Researcher: The target is 7,8-dihydroneopterin aldolase from a candidate division Zixibacteria bacterium: MSDDRIRIRQIRVFGHHGVFVDEKTHGQIFEVDVELSVNTRQAGISDALSDTVDYVEVYHIVEHIVSGPSCALMETLAERIAGEIVRVFPVLEAMIRIRKPQVRMPGPVGVIEVEIRRRKA

The starting design is a 91-residue minibinder: GLSLPELKERAIDLMTEFFDAVDEGDDENLPIIEETIKEFLELVKDPKAQADSALANMAEGMELHIKDYQEALAASGGDAKKTAEALAKRR

A model of the two together, with the target as the first chain:
Amino acid sequence: MSDDRIRIRQIRVFGHHGVFVDEKTHGQIFEVDVELSVNTRQAGISDALSDTVDYVEVYHIVEHIVSGPSCALMETLAERIAGEIVRVFPVLEAMIRIRKPQVRMPGPVGVIEVEIRRRKA
Amino acid sequence: GLSLPELKERAIDLMTEFFDAVDEGDDENLPIIEETIKEFLELVKDPKAQADSALANMAEGMELHIKDYQEALAASGGDAKKTAEALAKRR
Repeated sequence: MSDDRIRIRQIRVFGHHGVFVDEKTHGQIFEVDVELSVNTRQAGISDALSDTVDYVEVYHIVEHIVSGPSCALMETLAERIAGEIVRVFPVLEAMIRIRKPQVRMPGPVGVIEVEIRRRKA
Repeated sequence: GLSLPELKERAIDLMTEFFDAVDEGDDENLPIIEETIKEFLELVKDPKAQADSALANMAEGMELHIKDYQEALAASGGDAKKTAEALAKRR
């Protein structure tokens, strides 16, 4: 099994997700990290884009989902992103982290983050 | 002019500056950031910018945040602390 990874970090997308009305109406910035478990050997030999996962397409999936229909939970958002990525691309696993940098907390907190991992079925 | 990726980055940076200034009660920079956002919103009325759903969605949110700031400022008689408290309450 390959330990190779493709990472796209700190994708910033404006979205309207959350349980609060103002989150659904006004929106906020979401940060998304994607890490793909994928064998990169063939692409490294062939130098052909068709032999790897096009990270521009991964970016567009994330942007489309995060800027799309509202959901209440970060877990739901992460599930949708991971599910679409493992469905579309020949990856072994997708790791998704989602952050809400502007979330209000009852005390000082640096960041709130949800992380999931989903393997291709 | 700015490319679509540059417009998206600019919008994200402006909103980040706005949220940070609200959280810090930065009464000196909030009016400057507001005016800059209003200028940016005029720029992205361009049909090419409006055709991108992510940017259009962001512009709509930016308009609502600015409207809330303007309403809070008016209700507070220009008092920066009261304005910041009102905006923080909404978030």

Where do they meet?

Modeller: The target offers strand residues Arg12 to Gly15 and Ile29, helical residues including His26, Glu63 and Ser67, and loop residues including His16, Gly27, Gln102 and Arg104. The binder faces them with helices 1 and 4 and its C-terminal end. All structures and binding effects here are predictions and may be mistaken.

Researcher: Each round builds on the incumbent, the best design so far. What does E9M/D13Y/T16D do in helix 1?

Modeller: It is predicted to weaken binding. Binder Asp13 loses its salt bridge to target Arg12, which tyrosine only grazes. Met9 makes no lasting contact, and Asp16's new hydrogen bond to target Gln102 apparently cannot compensate.

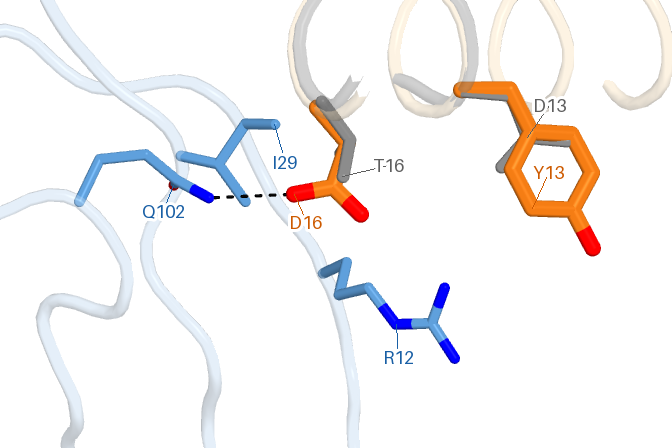
T16D and D13Y near target Arg12, Ile29 and Gln102, with old side chains gray, new ones orange and target residues blue. These views use one predicted model apiece and draw its polar contacts as dashes; some don't hold up in repeat predictions, and the text doesn't count them.

Researcher: And F19Y/R90Y?

Modeller: The pair is predicted to be deleterious. In helix 1, Phe19 lies against target Gln28 and Gln102, while the more polar tyrosine keeps only Gln102. Tyr90 in helix 5 meets target Asp22, but binder Ala88 loses its backbone hydrogen bond to target Arg104.

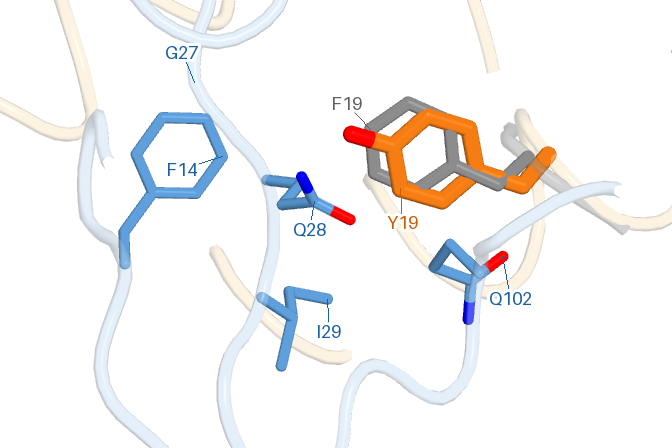
F19Y beside target Phe14, Gln28, Ile29 and Gln102.

Researcher: What about I12M/F19K?

Modeller: Binding is predicted to weaken. Met12 keeps isoleucine's contacts with target Arg12 and Ile29 and adds Val13. Lys19 hydrogen-bonds to the target's Gln102 backbone, but binder His65 and Arg91 lose their bonds to target backbone. Flexible chains may fit less snugly here.

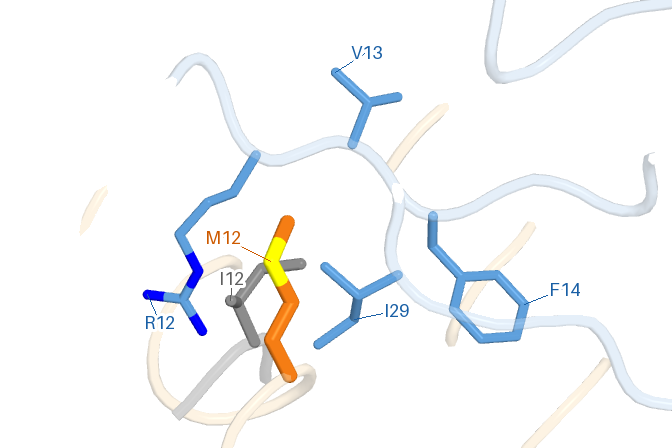
I12M among target Arg12, Val13, Phe14 and Ile29.

Researcher: How does D13L/R91K fare?

Modeller: It is predicted to be deleterious. Leucine cannot form the salt bridge with target Arg12. At the binder's tail, Lys91 sits against the like-charged target Arg104 without arginine's hydrogen bond to the Gln102 backbone. Binder Asn57, Asp68 and Ala88 also lose hydrogen bonds.

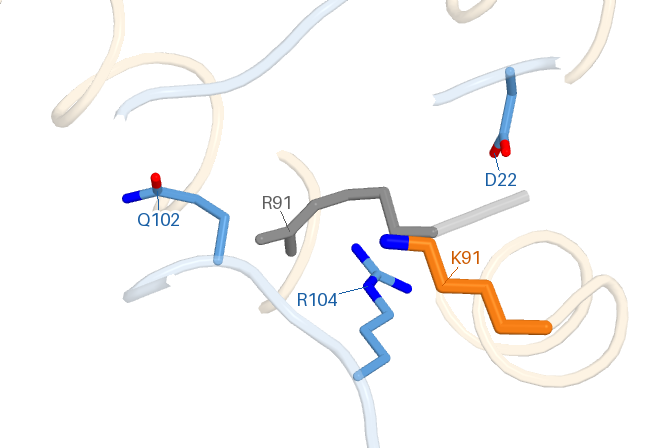
R91K near target Asp22, Gln102 and Arg104, with the old binder overlaid on the new pose.

Researcher: What comes of M15A/N57K?

Modeller: This is predicted to strengthen binding and becomes the incumbent. Ala15 in helix 1 nestles against target Phe14 and Ile29, which methionine only brushed. In helix 4, Lys57 rests on target His16, now hydrogen-bonding through its backbone. Binder Phe19 and Met62 also reach target Phe14, so the smaller residue may allow a closer approach, though neither replacement is isolated.

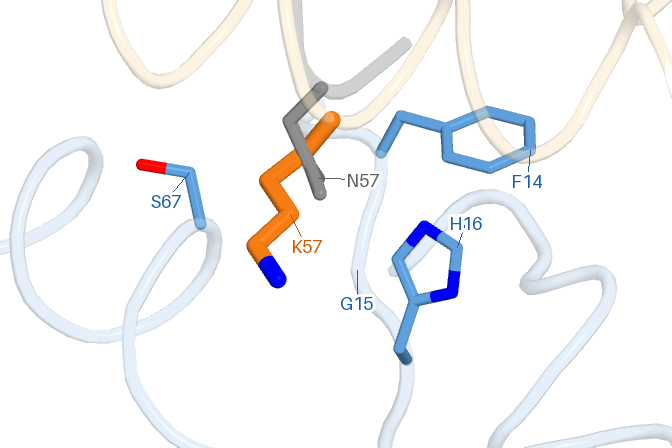
N57K beside target Phe14, Gly15, His16 and Ser67.

Researcher: And F19S/D68N/R91E?

Modeller: It is predicted to weaken binding greatly. Serine gives up Phe19's packing on target Phe14, Ile29 and Gln102. Asn68 in helix 4 loses aspartate's hydrogen bond to target His26, and Glu91 leaves target Gln102 and Arg104. A new salt bridge from binder Glu9 to target Arg12 seems poor compensation.

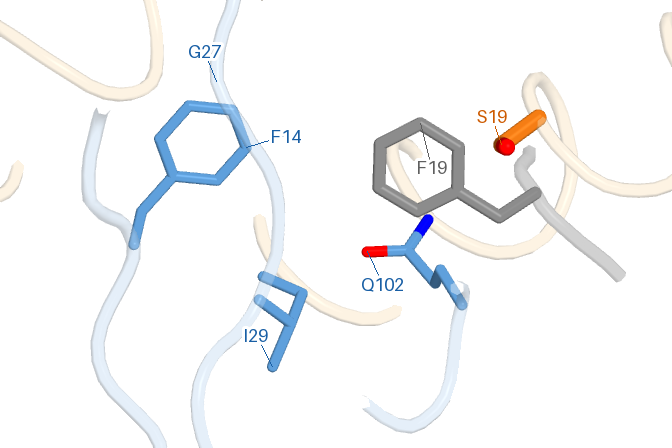
F19S near target Phe14, Gly27, Ile29 and Gln102.

Researcher: What happens with A15Q/L64I/R91V?

Modeller: The trio is predicted to be strongly deleterious. No reliable pose emerges, so the new contacts are unknown. Glutamine might crowd Ala15's place against target Phe14 and Ile29, but Leu64 on target Thr25 and His26 and Arg91 by target Arg104 change too.

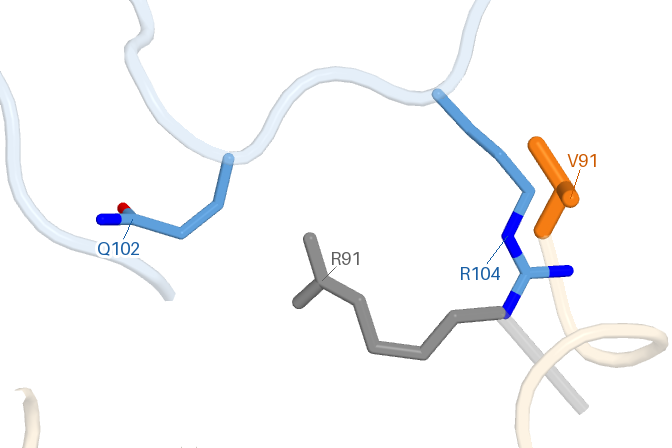
R91V near target Gln102 and Arg104, with the variant overlaid on the earlier pose.

Researcher: What about D20N/Q50E?

Modeller: It is predicted to be beneficial and is carried forward. Neither position, in helices 1 and 3, holds a contact before or after. Binder Ser53 gains a hydrogen bond to target Ser67, and binder Lys57 packs there too, but the contacts do not reveal why.

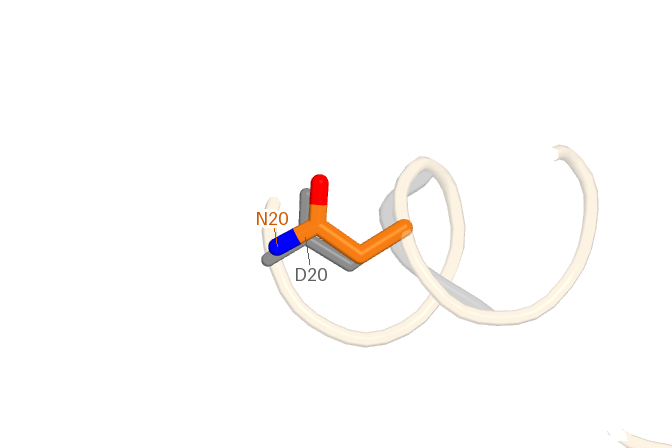
D20N, with no target residue close enough to draw.

Researcher: And F19S/G61T/L64G?

Modeller: Binding is predicted to weaken sharply. Thr61 in helix 4 gains packing on target Phe14 and His16, plus a hydrogen bond to the latter. However, Ser19 loses the ring's packing, Gly64 abandons target Thr25 and His26, and the pose shifts. Removing those large hydrophobic side chains probably outweighs the gain.

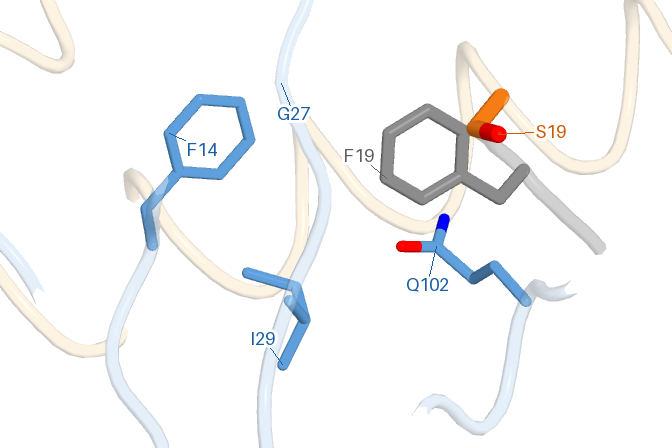
F19S beside target Phe14, Gly27, Ile29 and Gln102.

Researcher: How does K8H/I12Y do in helix 1?

Modeller: It is predicted to be highly deleterious. The shorter, mostly uncharged His8 loses lysine's salt bridge to target Glu63. Tyr12 adds packing and a hydrogen bond at target Phe14, yet binder Ser53, Ala54 and Lys57 lose contacts, perhaps displaced by its bulk.

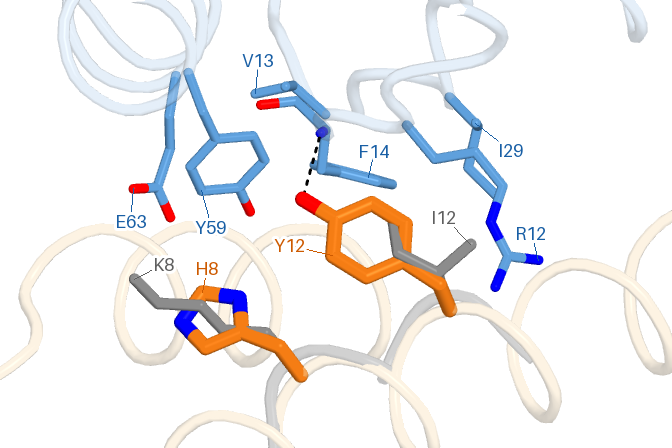
I12Y and K8H near target Arg12, Phe14, Ile29 and Glu63.

Researcher: What about F19I/A54V?

Modeller: This is predicted to weaken binding substantially. Ile19 keeps target Gln102 but loses Phe14 and Ile29, suggesting that hydrophobicity without the ring's reach is insufficient. Val54 in helix 4 adds target Ser67 to alanine's Glu63 contact, while binder Ser53 loses its hydrogen bond.

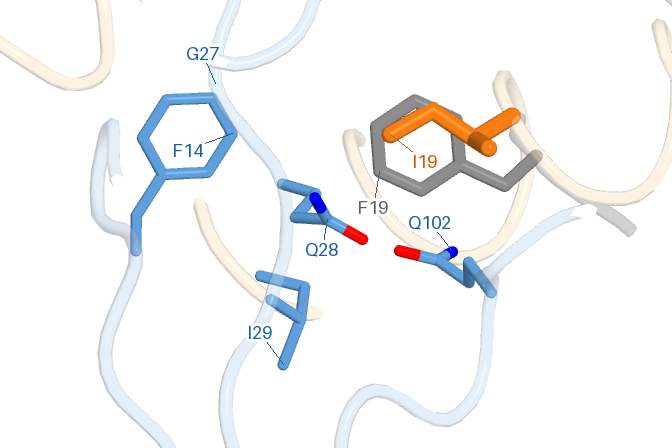
F19I near target Phe14, Ile29 and Gln102.

Researcher: And L30V/K57N/M58V?

Modeller: The combination is predicted to be deleterious. Position 30 in helix 2 stays off the interface. Asn57 remains on target His16 and hydrogen-bonds to the Ser67 backbone. Val58 still touches target Phe14, but binder Met62 no longer does. A short, branched residue may support this helix 4 patch poorly.

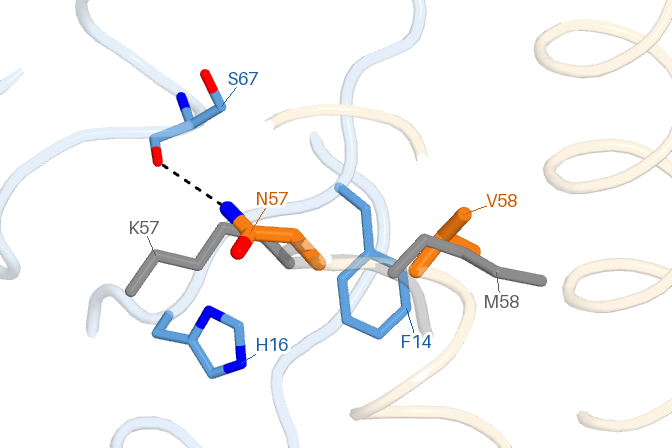
K57N and M58V beside target Phe14, His16 and Ser67.

Researcher: What does H65F/L87Q do?

Modeller: It is predicted to weaken binding severely. His65 in helix 4 hydrogen-bonds to the target backbone at His26 and Gly27. Phenylalanine keeps the packing on target His26 but lacks the ring nitrogens for those bonds, a likely cost. Gln87 in helix 5 loses only a glancing contact with target Arg104.

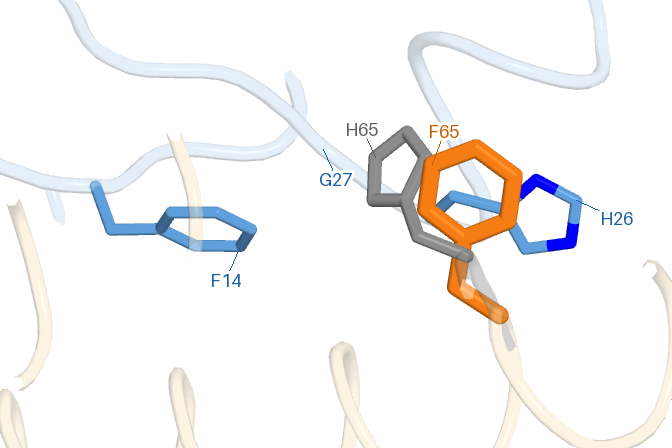
H65F near target Phe14, His26 and Gly27.

Researcher: And M58F/R90H?

Modeller: This is predicted to be neutral, so the incumbent stays. Phe58 rests on target Phe14 as methionine does, and position 90 has no stable contact either way.

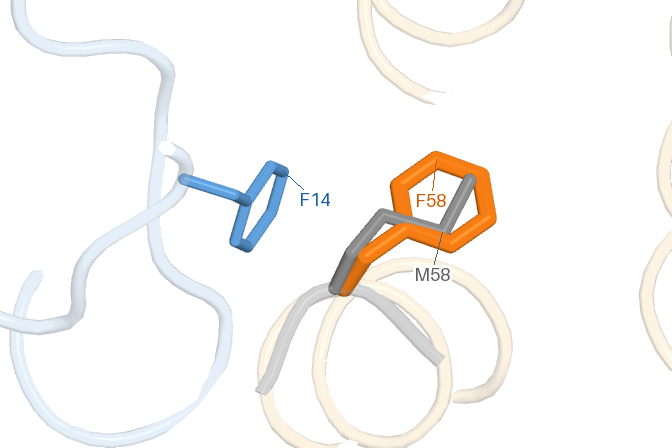
M58F beside target Phe14.

Researcher: What about M58Y/R91W?

Modeller: Binding is predicted to stay about level, and neither replacement is kept. Tyr58 also lies on target Phe14, suggesting room for a ring. Trp91 adds packing and a backbone hydrogen bond with target Arg104, which the incumbent's Arg91 only skims, without evident benefit.

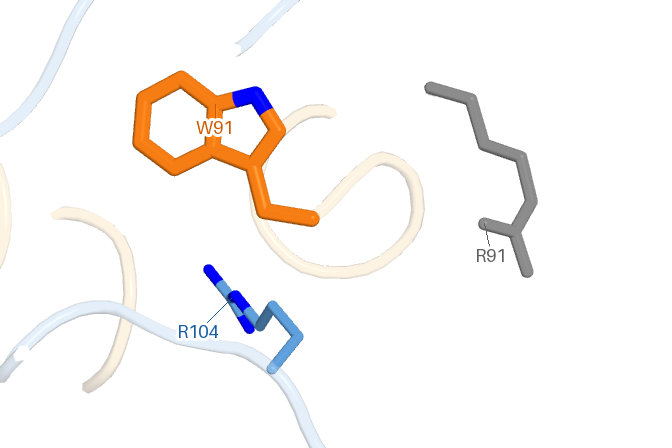
R91W near target Arg104, with the old binder overlaid on the new pose.

Researcher: How does A21L/T36I/K57N fare?

Modeller: It is predicted to strengthen binding and becomes the incumbent. Asn57 trades lysine's packing for hydrogen bonds to target His16 and the Phe14 backbone. Leu21 and Ile36, in helices 1 and 2, stay clear of the target but might stabilize the fold. K57N also appeared in a losing round, so it cannot take sole credit.

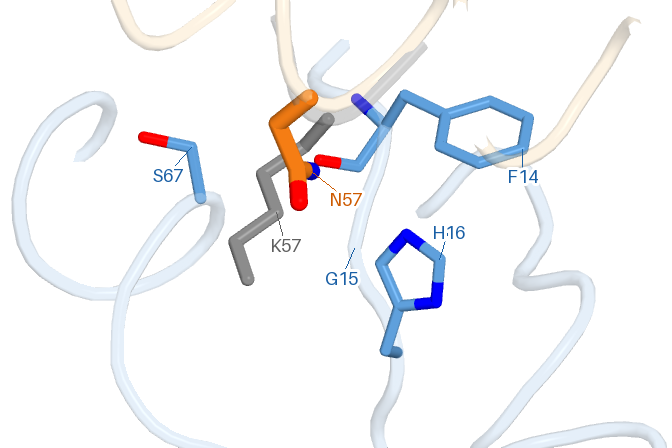
K57N near target Phe14, Gly15, His16 and Ser67.

Researcher: And A54H/N57V/R91T?

Modeller: The set is predicted to be neutral and is not adopted. Val57 forfeits asparagine's hydrogen bonds, while His54 reaches further than alanine, bonding to target Glu63 and the Phe14 backbone. These effects may cancel. Position 91 remains marginal.

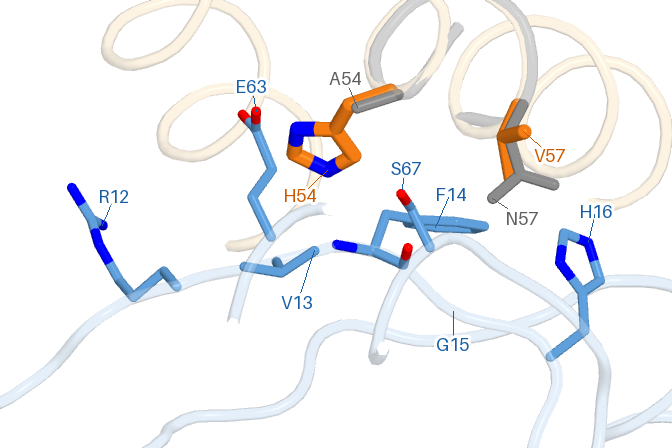
A54H and N57V among target Val13, Phe14, His16, Glu63 and Ser67.

Researcher: What about D23V/R90K?

Modeller: This is predicted to be neutral, leaving the incumbent in place. Val23 in helix 1 loses aspartate's salt bridge to target Arg104, suggesting that pairing is dispensable. Lys90 makes no persistent contact.

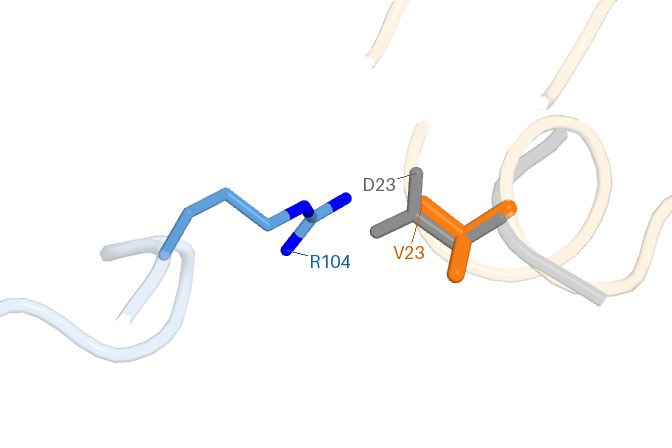
D23V near target Arg104.

Researcher: Which design comes out best?

Modeller: The one carrying M15A/D20N/A21L/T36I/Q50E, with Asn57 restored. It has a confidently modelled interface and is predicted to bind far more strongly than the start: GLSLPELKERAIDLATEFFNLVDEGDDENLPIIEEIIKEFLELVKDPKAEADSALANMAEGMELHIKDYQEALAASGGDAKKTAEALAKRR

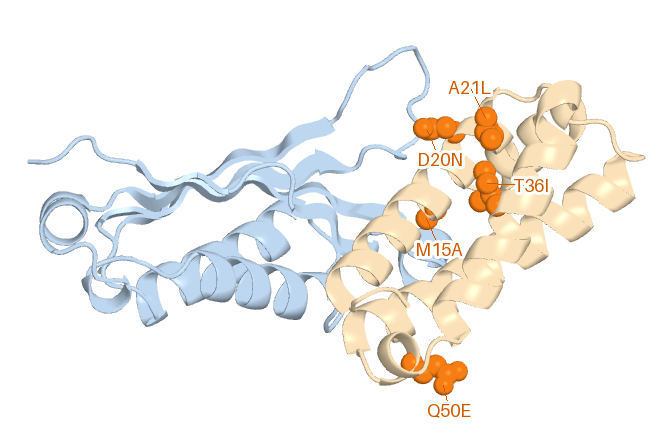
The final complex, with target pale blue, binder pale orange and side chains that differ from the start as orange spheres.

Researcher: What does this target want from a binder?

Modeller: Replacements came in groups, so individual preferences are inferred. The predictions favor nonpolar cover for the target's Phe14 and Ile29 region from binder Ile12, Phe19, a small Ala15, Met62, and methionine or an aromatic at 58. Around it, they favor binder Lys8 pairing with target Glu63, and Asp13 with target Arg12. Binder Leu64, His65 and Asp68 engage target His26, with His65 also bonding to target backbone. Binder position 57 accepts asparagine or lysine beside target His16, while 23, 90 and 91 look less demanding.

The predictions argue against replacing binder Phe19, enlarging Ile12, trimming Leu64, or removing the polar groups of Lys8, Asp13 and His65. Extra contacts alone do not ensure stronger predicted binding.